# Fitting a minibinder to ketosteroid isomerase

How does a small protein grip a surface where greasy side chains lie among charged ones and exposed backbone? It must cover the nonpolar patches without leaving polar groups stranded. That is the problem at this site on ketosteroid isomerase from Phyllobacterium endophyticum. The structures and binding effects described here come from prediction, not measurement.

Target sequence: MIFTILTKGRTILVVGTLFCLTSHPATSQAESTTNSQEVQAKRNKQIVTAAFDRWADGSSDFFNEMLAPDIEWTVEGSGPNAATYRGREAFMSGAVRPFVSRLRIPVRPLSKRLWADGDHVIINWEGEAIAQDGRPYRNRYVWIFRMAGGKATEVNAFLDLAPYDDVLRRIPAPGEEGAQ

Starting 68-residue binder: SELVESMIEFYRMFRRRRRRASSSDDDDDDDVEHVTAESPKRWLKRYAKKYGNEEDYEAFMKFLDSQE

Structure prediction before any mutation:
Amino acid sequence: MIFTILTKGRTILVVGTLFCLTSHPATSQAESTTNSQEVQAKRNKQIVTAAFDRWADGSSDFFNEMLAPDIEWTVEGSGPNAATYRGREAFMSGAVRPFVSRLRIPVRPLSKRLWADGDHVIINWEGEAIAQDGRPYRNRYVWIFRMAGGKATEVNAFLDLAPYDDVLRRIPAPGEEGAQ
Amino acid sequence: SELVESMIEFYRMFRRRRRRASSSDDDDDDDVEHVTAESPKRWLKRYAKKYGNEEDYEAFMKFLDSQE
């Protein structure tokens, strides 16, 4: 559908057609790869969404369900509790159980929003808890998961470390971990 | 008890946030999913049963009945 808009006075014949022979196979492969990544991203998003929803309802253990045993979890930011944990058990024992032990009512999700691209899933979520001293704890999180085989193998976790650090600083550990 | 008081406060915080979210134009943010009110209620009932005593459970159940 070439145009008739340029009929005002002069016909300019552009004879150029060019052969870009080399682009056809590469373009087809790039499109096929992109479609496969879209399917992968949708599948990964569904997996993370379902696990998060089960955790929000209290019927599953999100970290044991979603994290690969050799996960690398980075708590981003600065301060005493920003760290990288290598291994699911190192993450559970170094980050999760110590924080949960300071809570009377554990962190419960209030909302979530997810994106996915290729093998990555991003979840932005809000949570609330009650600390052992009865004071509320609230935070907003962004977890960026790299997925392989239906599990997260790397996580970059962003949260407000000011209230997080405050809970850990003001509430003593109860002696035994109460993450049950 | 302190546990029951904390559970009640937590439920009230959740309900206040849900009412505020409902009064805004939630349809404009179709990617955000809010946890339903039943999810905290179910979770808190199980939590009270697992970690509370009978008095804690009964007190929380009485509170929930007063919210309907």
């Amino acid at each position: 559908m070439i145009f008739t808009i340029l009929t005002k006075g002069r016909t300019i014949l552009v004879v150029g057609t060019l052969f870009c022979l080399t682009s056809h196979p590469a373009t087809s492969q790039a499109e096929s790869t992109t479609n496969s990544q879209e399917v992968q991203a949708k599948r990964n998003k569904q997996i993370v969404t379902a696990a998060f929803d089960r955790w929000a309802d209290g019927s599953s253990d999100f970290f044991n369900e979603m994290l690969a045993p050799d996960i690398e979890w980075t708590v981003e930011g600065s301060g005493p509790n920003a760290a990288t944990y290598r291994g699911r058990e190192a993450f559970m024992s170094g980050a999760v159980r110590p924080f949960v032990s300071r809570l009377r009512i554990p962190v419960r999700p209030l909302s979530k929003r997810l994106w996915a691209d290729g093998d990555h899933v991003i979840i932005n979520w809000e949570g609330e808890a009650i600390a052992q001293d009865g004071r509320p704890y609230r935070n907003r999180y962004v977890w960026i998961f790299r997925m392989a085989g239906g599990k997260a193998t790397e996580v970059n976790a962003f949260l407000d470390l000011a209230p997080y650090d405050d809970v850990l600083r003001r509430i003593p550990a109860p002696g035994e971990e109460g993450a049950q | 008890s302190e546990l029951v008081e904390s559970m009640i406060e937590f439920y009230r915080m959740f309900r206040r946030r849900r009412r505020r979210a409902s009064s805004s134009d939630d349809d404009d943010d179709d990617d955000v999913e809010h946890v339903t009110a039943e999810s905290p209620k179910r979770w808190l009932k199980r939590y009270a049963k697992k970690y509370g005593n009978e008095e804690d459970y009964e007190a929380f159940m009485k509170f929930l009945d007063s919210q309907e």

Each variant is built on and compared with the best design so far, called the reference. Changed residues belong to the binder, and the partners they contact belong to the target.

## 1. Asn53Thr

Problem: Loop residue Asn53 has no steady target contact. In which direction does Asn53Thr move predicted binding?

Solution: Upward, so this becomes the reference. Threonine makes no steady contact either, leaving the gain unexplained by the interface.

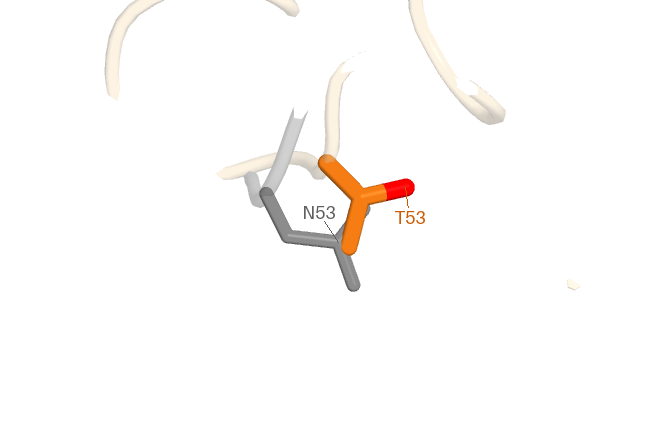
Asn53Thr, old side chain gray and new orange, with no target residue (blue in these close-ups) near enough to draw. Throughout, dashed lines are the polar contacts of just the one model drawn; the description keeps to bonds found in a majority of the models.

## 2. Leu3Glu + Arg17Lys

Problem: In helix 1, Leu3 grazes Arg104 and Ile105, while Arg17 lies against Leu110 and forms salt bridges with Glu126 and Glu128. Would I regret ordering Leu3Glu + Arg17Lys?

Solution: Probably; predicted binding is far worse, with no reliable pose. Lysine may bridge the glutamates less well, or the new charge at position 3 may be responsible.

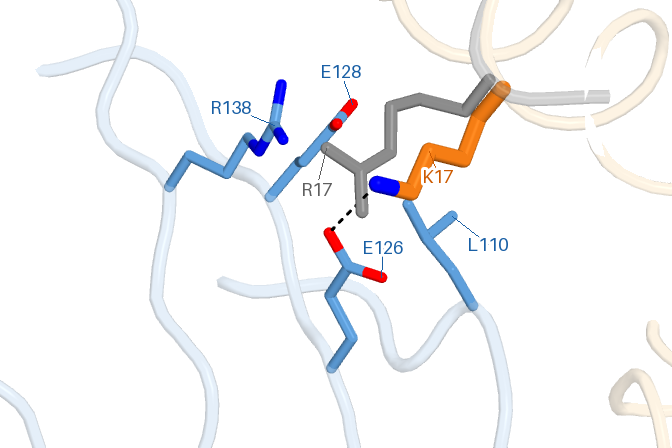
Arg17Lys with target Leu110, Glu126, Glu128 and Arg138.

## 3. Glu9Leu + His34Tyr + Trp43Phe

Problem: Glu9 in helix 1 rests on Ile130, loop residue His34 brushes Leu110 and Ser111, and Trp43 in helix 3 contacts Ile105, Pro106 and Arg108. Would these changes help or hurt?

Solution: They help predicted binding, and all are kept. Leu9 meets Ile130, Tyr34 settles against Ser111, and Phe43 retains Pro106 and Arg108. Elsewhere, binder Asp31 gains a salt bridge to Arg113, and binder Met13 loses Ile130. Leucine plausibly suits nonpolar Ile130 better than glutamate does, but no change is tested alone.

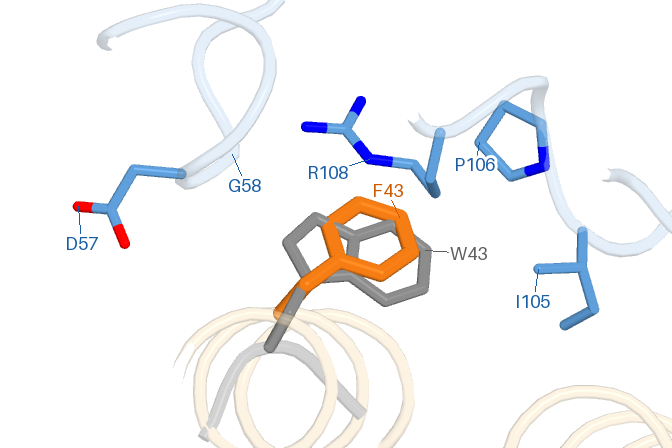
Trp43Phe with target Ile105, Pro106 and Arg108.

## 4. Glu2Phe + Leu3Phe + Glu33Val

Problem: Glu2 in helix 1 pairs with Arg104, and Leu3 skims Arg104 and Ile105. Loop residue Glu33, close to like-charged Asp53, binds Lys112 through a salt bridge and a backbone hydrogen bond. What do these changes mean for target engagement?

Solution: Probably much weaker engagement, and no dependable pose emerges. Removing the acidic partners of both Arg104 and Lys112 is a likely cause.

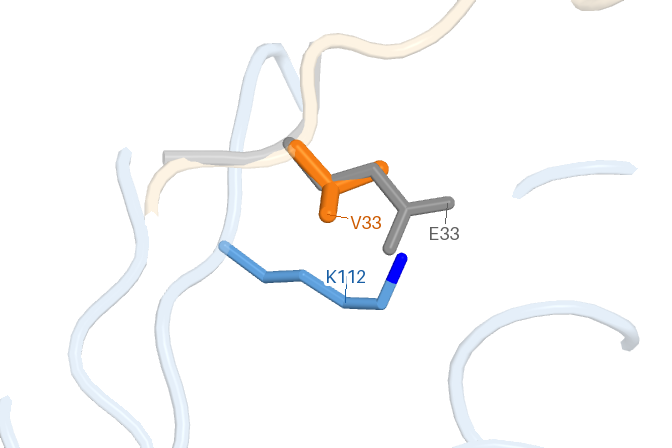
Glu33Val with target Lys112.

## 5. Glu33Asp

Problem: Glu33 pairs with Lys112 near Asp53. What happens to affinity when Glu33Asp shortens it by one carbon?

Solution: Predicted affinity falls sharply. Aspartate keeps the same contacts, so they do not explain the drop. Perhaps its shorter reach strains the pairing.

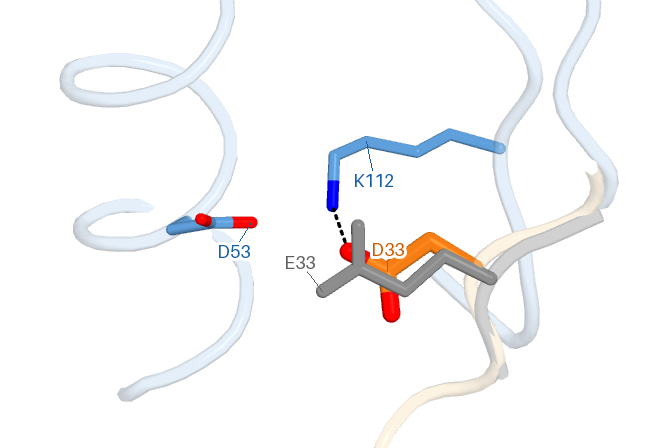
Glu33Asp with target Asp53 and Lys112.

## 6. Tyr34Phe + Met61Thr

Problem: Tyr34 lies against Ser111, and Met61 in helix 4 has no lasting target contact. Does Tyr34Phe + Met61Thr make the binder less sticky?

Solution: No, it is predicted to be stickier, and both changes are kept. Phe34 still covers Ser111, suggesting the hydroxyl is dispensable. Thr61 stays clear of the target, while binder Arg17 now nestles against Glu126. Neither change can claim the credit alone.

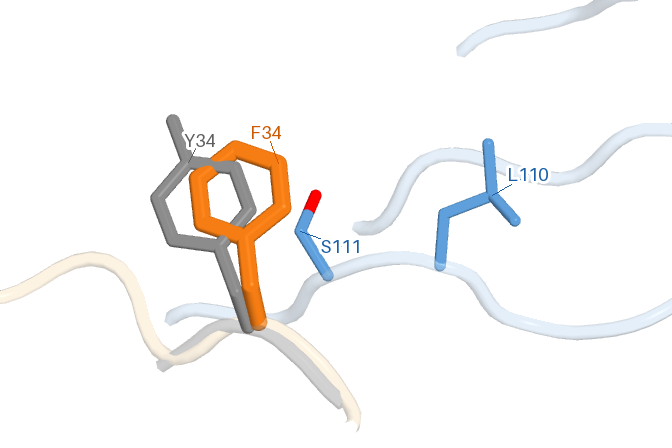
Tyr34Phe with target Leu110 and Ser111.

## 7. Met13Phe

Problem: Met13 in helix 1 fits against Glu128 and Pro136. Which way does Met13Phe move binding?

Solution: Steeply downward in the prediction, which finds no convincing pose. A rigid ring may not fit where flexible methionine does.

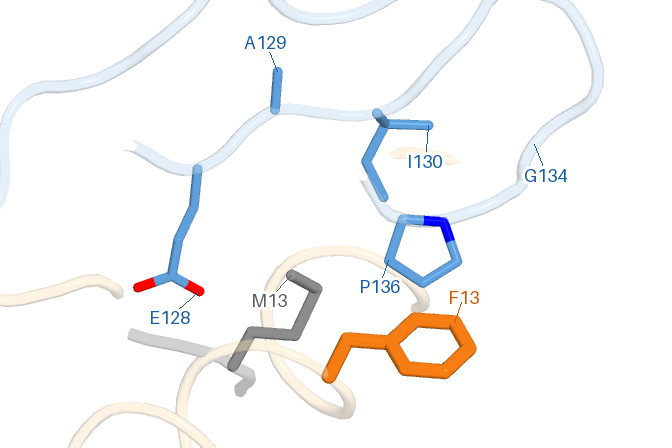
Met13Phe with target Glu128, Ile130 and Pro136.

## 8. Leu3Ile + Phe14Ile

Problem: In helix 1, Leu3 grazes Arg104 and Ile105, and Phe14 leans on Leu110. Is Leu3Ile + Phe14Ile an order I would regret?

Solution: Probably; expected binding is much worse and the pose uncertain. Both positions stay hydrophobic, so shape may matter, whether through the lost ring or isoleucine's branching beside the helix backbone.

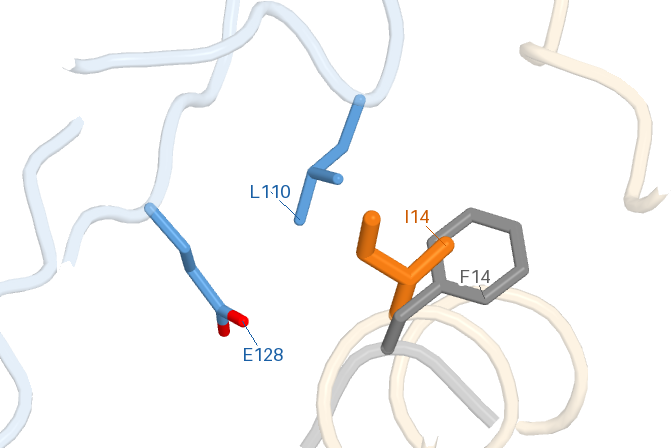
Phe14Ile with target Leu110 and Glu128.

## 9. Phe43Leu + Arg46Phe

Problem: In helix 3, Phe43 covers Pro106 and Arg108, and Arg46 hydrogen-bonds to the backbone of Asp57. Would Phe43Leu + Arg46Phe help or hurt?

Solution: It hurts badly in the model, leaving no trustworthy pose. Phenylalanine cannot replace arginine's hydrogen bond, and leucine lacks a flat face for proline. Either could matter.

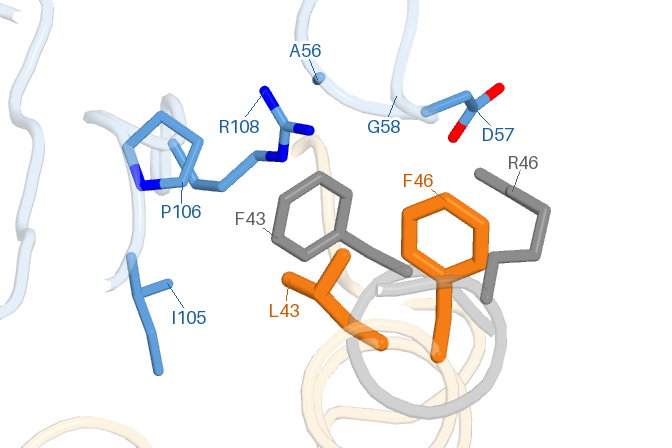
Phe43Leu + Arg46Phe with target Asp57, Pro106 and Arg108.

## 10. Leu9Phe + Glu33Asp

Problem: Leu9 contacts Ile130, and Glu33 pairs with Lys112. How does Leu9Phe + Glu33Asp affect engagement?

Solution: Probably far weaker engagement, without a settled pose. Glu33Asp is already costly alone, so we learn little about Phe9.

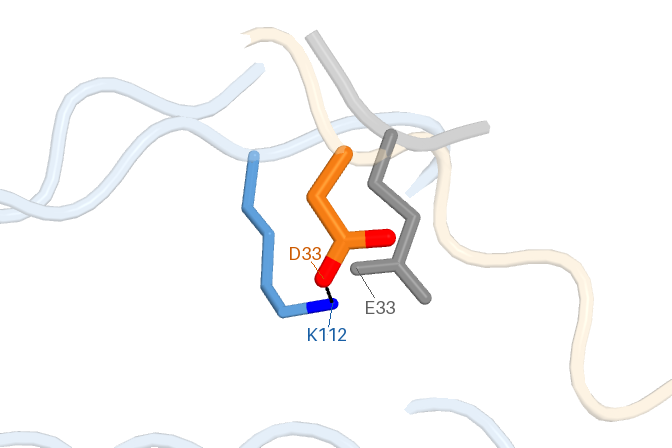
Glu33Asp with target Lys112.

## 11. Ser6Met

Problem: Ser6 in helix 1 sits against Arg104 and Ile130 and hydrogen-bonds to the former. What does Ser6Met do to affinity?

Solution: Computed affinity plunges, and the binder cannot be placed reliably. Methionine lacks the hydroxyl and probably crowds a tight spot.

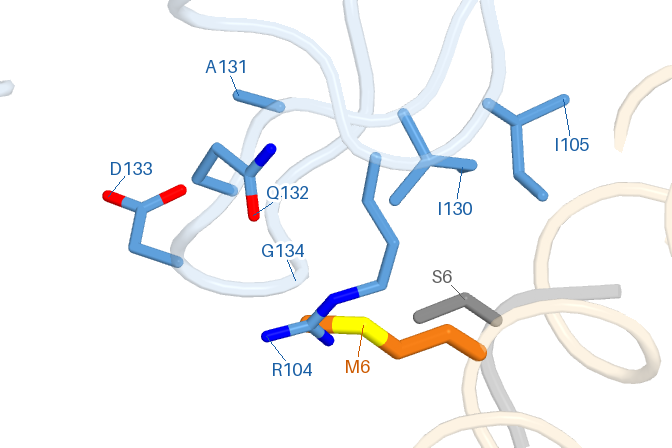
Ser6Met laid onto the reference pose, with target Arg104, Ile105 and Ile130.

## 12. Asp28Glu + Glu33Trp + Leu44Tyr

Problem: Asp28 in helix 2 brushes Arg113, Glu33 pairs with Lys112, and Leu44 in helix 3 rests on Ile105. Do these changes make the binder less sticky?

Solution: Yes, far less by prediction, with no clear pose. Tryptophan forfeits the salt bridge, though tyrosine might also crowd Ile105.

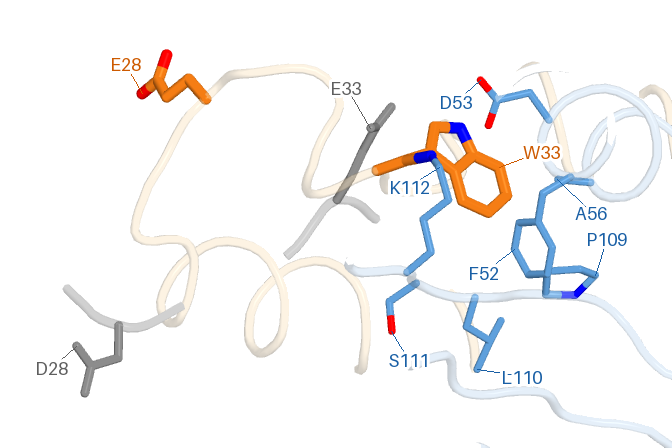
Glu33Trp and Asp28Glu with target Asp53, Leu110 and Lys112.

## 13. Ser39Thr

Problem: Ser39 in helix 3 hydrogen-bonds to the backbone of Ala56. In which direction does Ser39Thr shift binding?

Solution: Predicted binding improves, giving a new reference. Threonine loses that bond and only grazes Ala56 and Asp57. The contacts do not explain the gain, but the bond appears expendable.

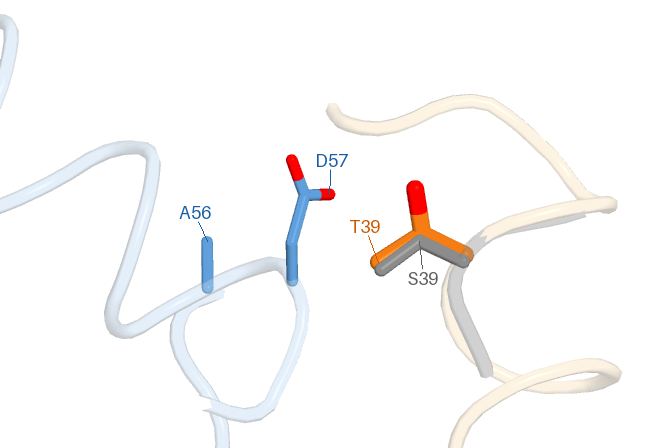
Ser39Thr with target Ala56 and Asp57.

## 14. Phe14Ala

Problem: Phe14 now makes only glancing contact with Leu110 and Glu128. Would I regret ordering Phe14Ala?

Solution: Probably; modelled binding is far worse. Alanine grazes the same residues and binder Arg17 gains contact with Leu110, so the contacts offer no explanation. The ring may support the binder's own fold.

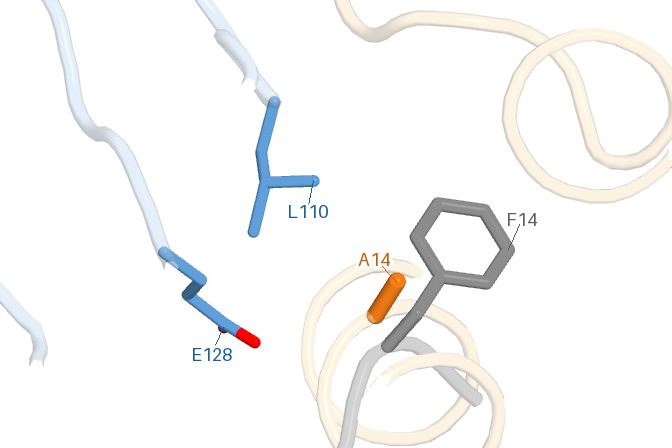
Phe14Ala with target Leu110 and Glu128.

## 15. Phe14Ala + Arg15Ala + Tyr47His

Problem: Phe14 skims Leu110 and Glu128, and neighboring Arg15 has no steady partner. Tyr47 in helix 3 covers Ile105 and Pro106 and hydrogen-bonds to the backbone of Arg104. Do these changes help or hurt?

Solution: They hurt predicted binding, though less than Phe14Ala alone. Ala14 contacts Leu110, Ala15 has no partner, and His47 keeps the hydrogen bond and Ile105 but loses Pro106. Phe14Ala could account for the decline, so histidine's effect remains unclear.

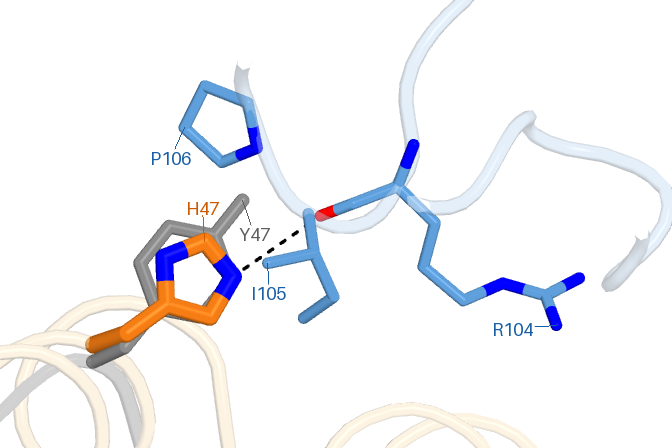
Tyr47His with target Arg104, Ile105 and Pro106.

## 16. Leu3Ile + Leu9His + Glu33Lys

Problem: Leu3 brushes Arg104 and Ile105, Leu9 meets Ile130, and Glu33 pairs with Lys112. What follows for engagement from these changes?

Solution: Probably much weaker engagement, with no credible pose. Lys33 would face another positive charge, and His9 would offer Ile130 a more polar partner. Their contributions cannot be separated.

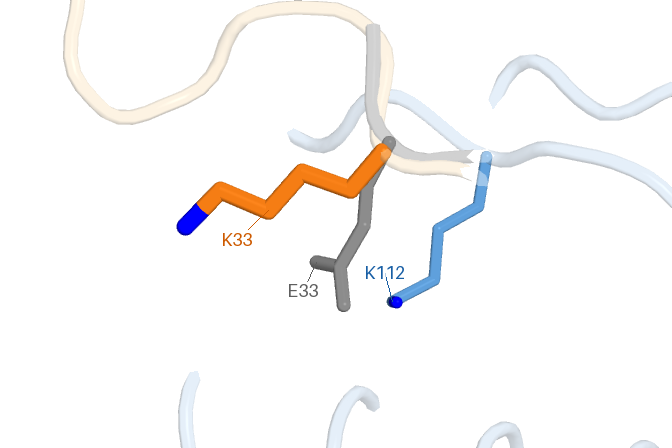
Glu33Lys with target Lys112.

## 17. Met13Leu + Glu33Asp

Problem: Met13 touches Glu128 and Pro136, and Glu33 pairs with Lys112. What happens to affinity with Met13Leu + Glu33Asp?

Solution: Predicted affinity drops steeply, and the pose is unresolved. Glu33Asp may suffice to explain this, so Leu13 cannot be judged separately.

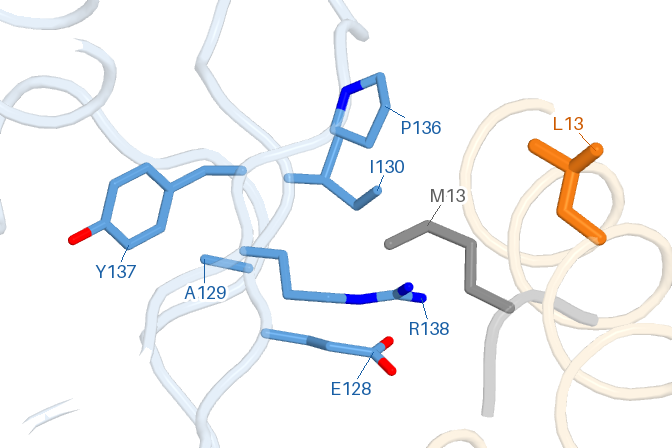
Met13Leu laid onto the reference pose, with target Glu128, Ile130 and Pro136.

## What this target wants

The best design is variant 13, carrying Glu9Leu + His34Phe + Ser39Thr + Trp43Phe + Asn53Thr + Met61Thr. It is predicted to bind far better than the start, with a confidently modelled interface.

Final sequence: SELVESMILFYRMFRRRRRRASSSDDDDDDDVEFVTAETPKRFLKRYAKKYGTEEDYEAFTKFLDSQE

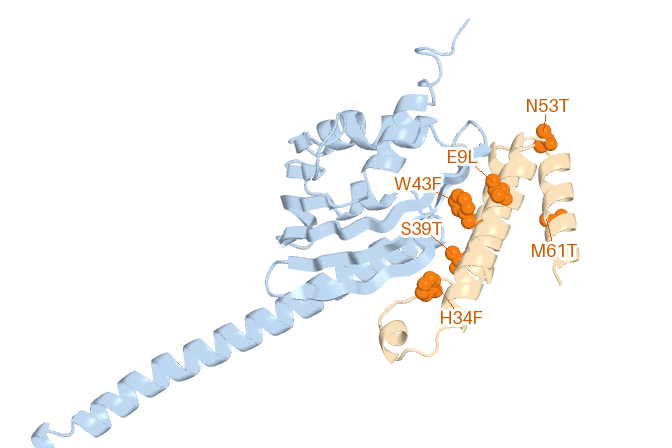
The final complex, target pale blue and binder pale orange, with side chains that differ from the start as orange spheres.

In helix 1, the predictions favor small, polar Ser6 against Arg104, flexible Met13 against Glu128 and Pro136, and a ring at position 14. Leu9 and the never-varied Phe10 cover Ile130, while Glu2 and Arg17 pair with Arg104 and Glu126.

Along the target's strand, they favor full-length Glu33 opposite Lys112. Binder Asp31 pairs with Arg113, Phe34 covers Ser111, and Val35 hydrogen-bonds to the backbone of Leu110.

In helix 3, the favored design has threonine at 39 and places Phe43, Leu44 and Tyr47 over the target's Ile105 and Pro106 patch, with binder Arg42 and Arg46 engaging Asp57. Support for positions 9, 34 and 43 comes only from combined changes.

The predictions argue most directly against a long side chain at 6, phenylalanine at 13, alanine at 14 and aspartate at 33. Every variant replacing Glu33 fares far worse, even when its charge is kept.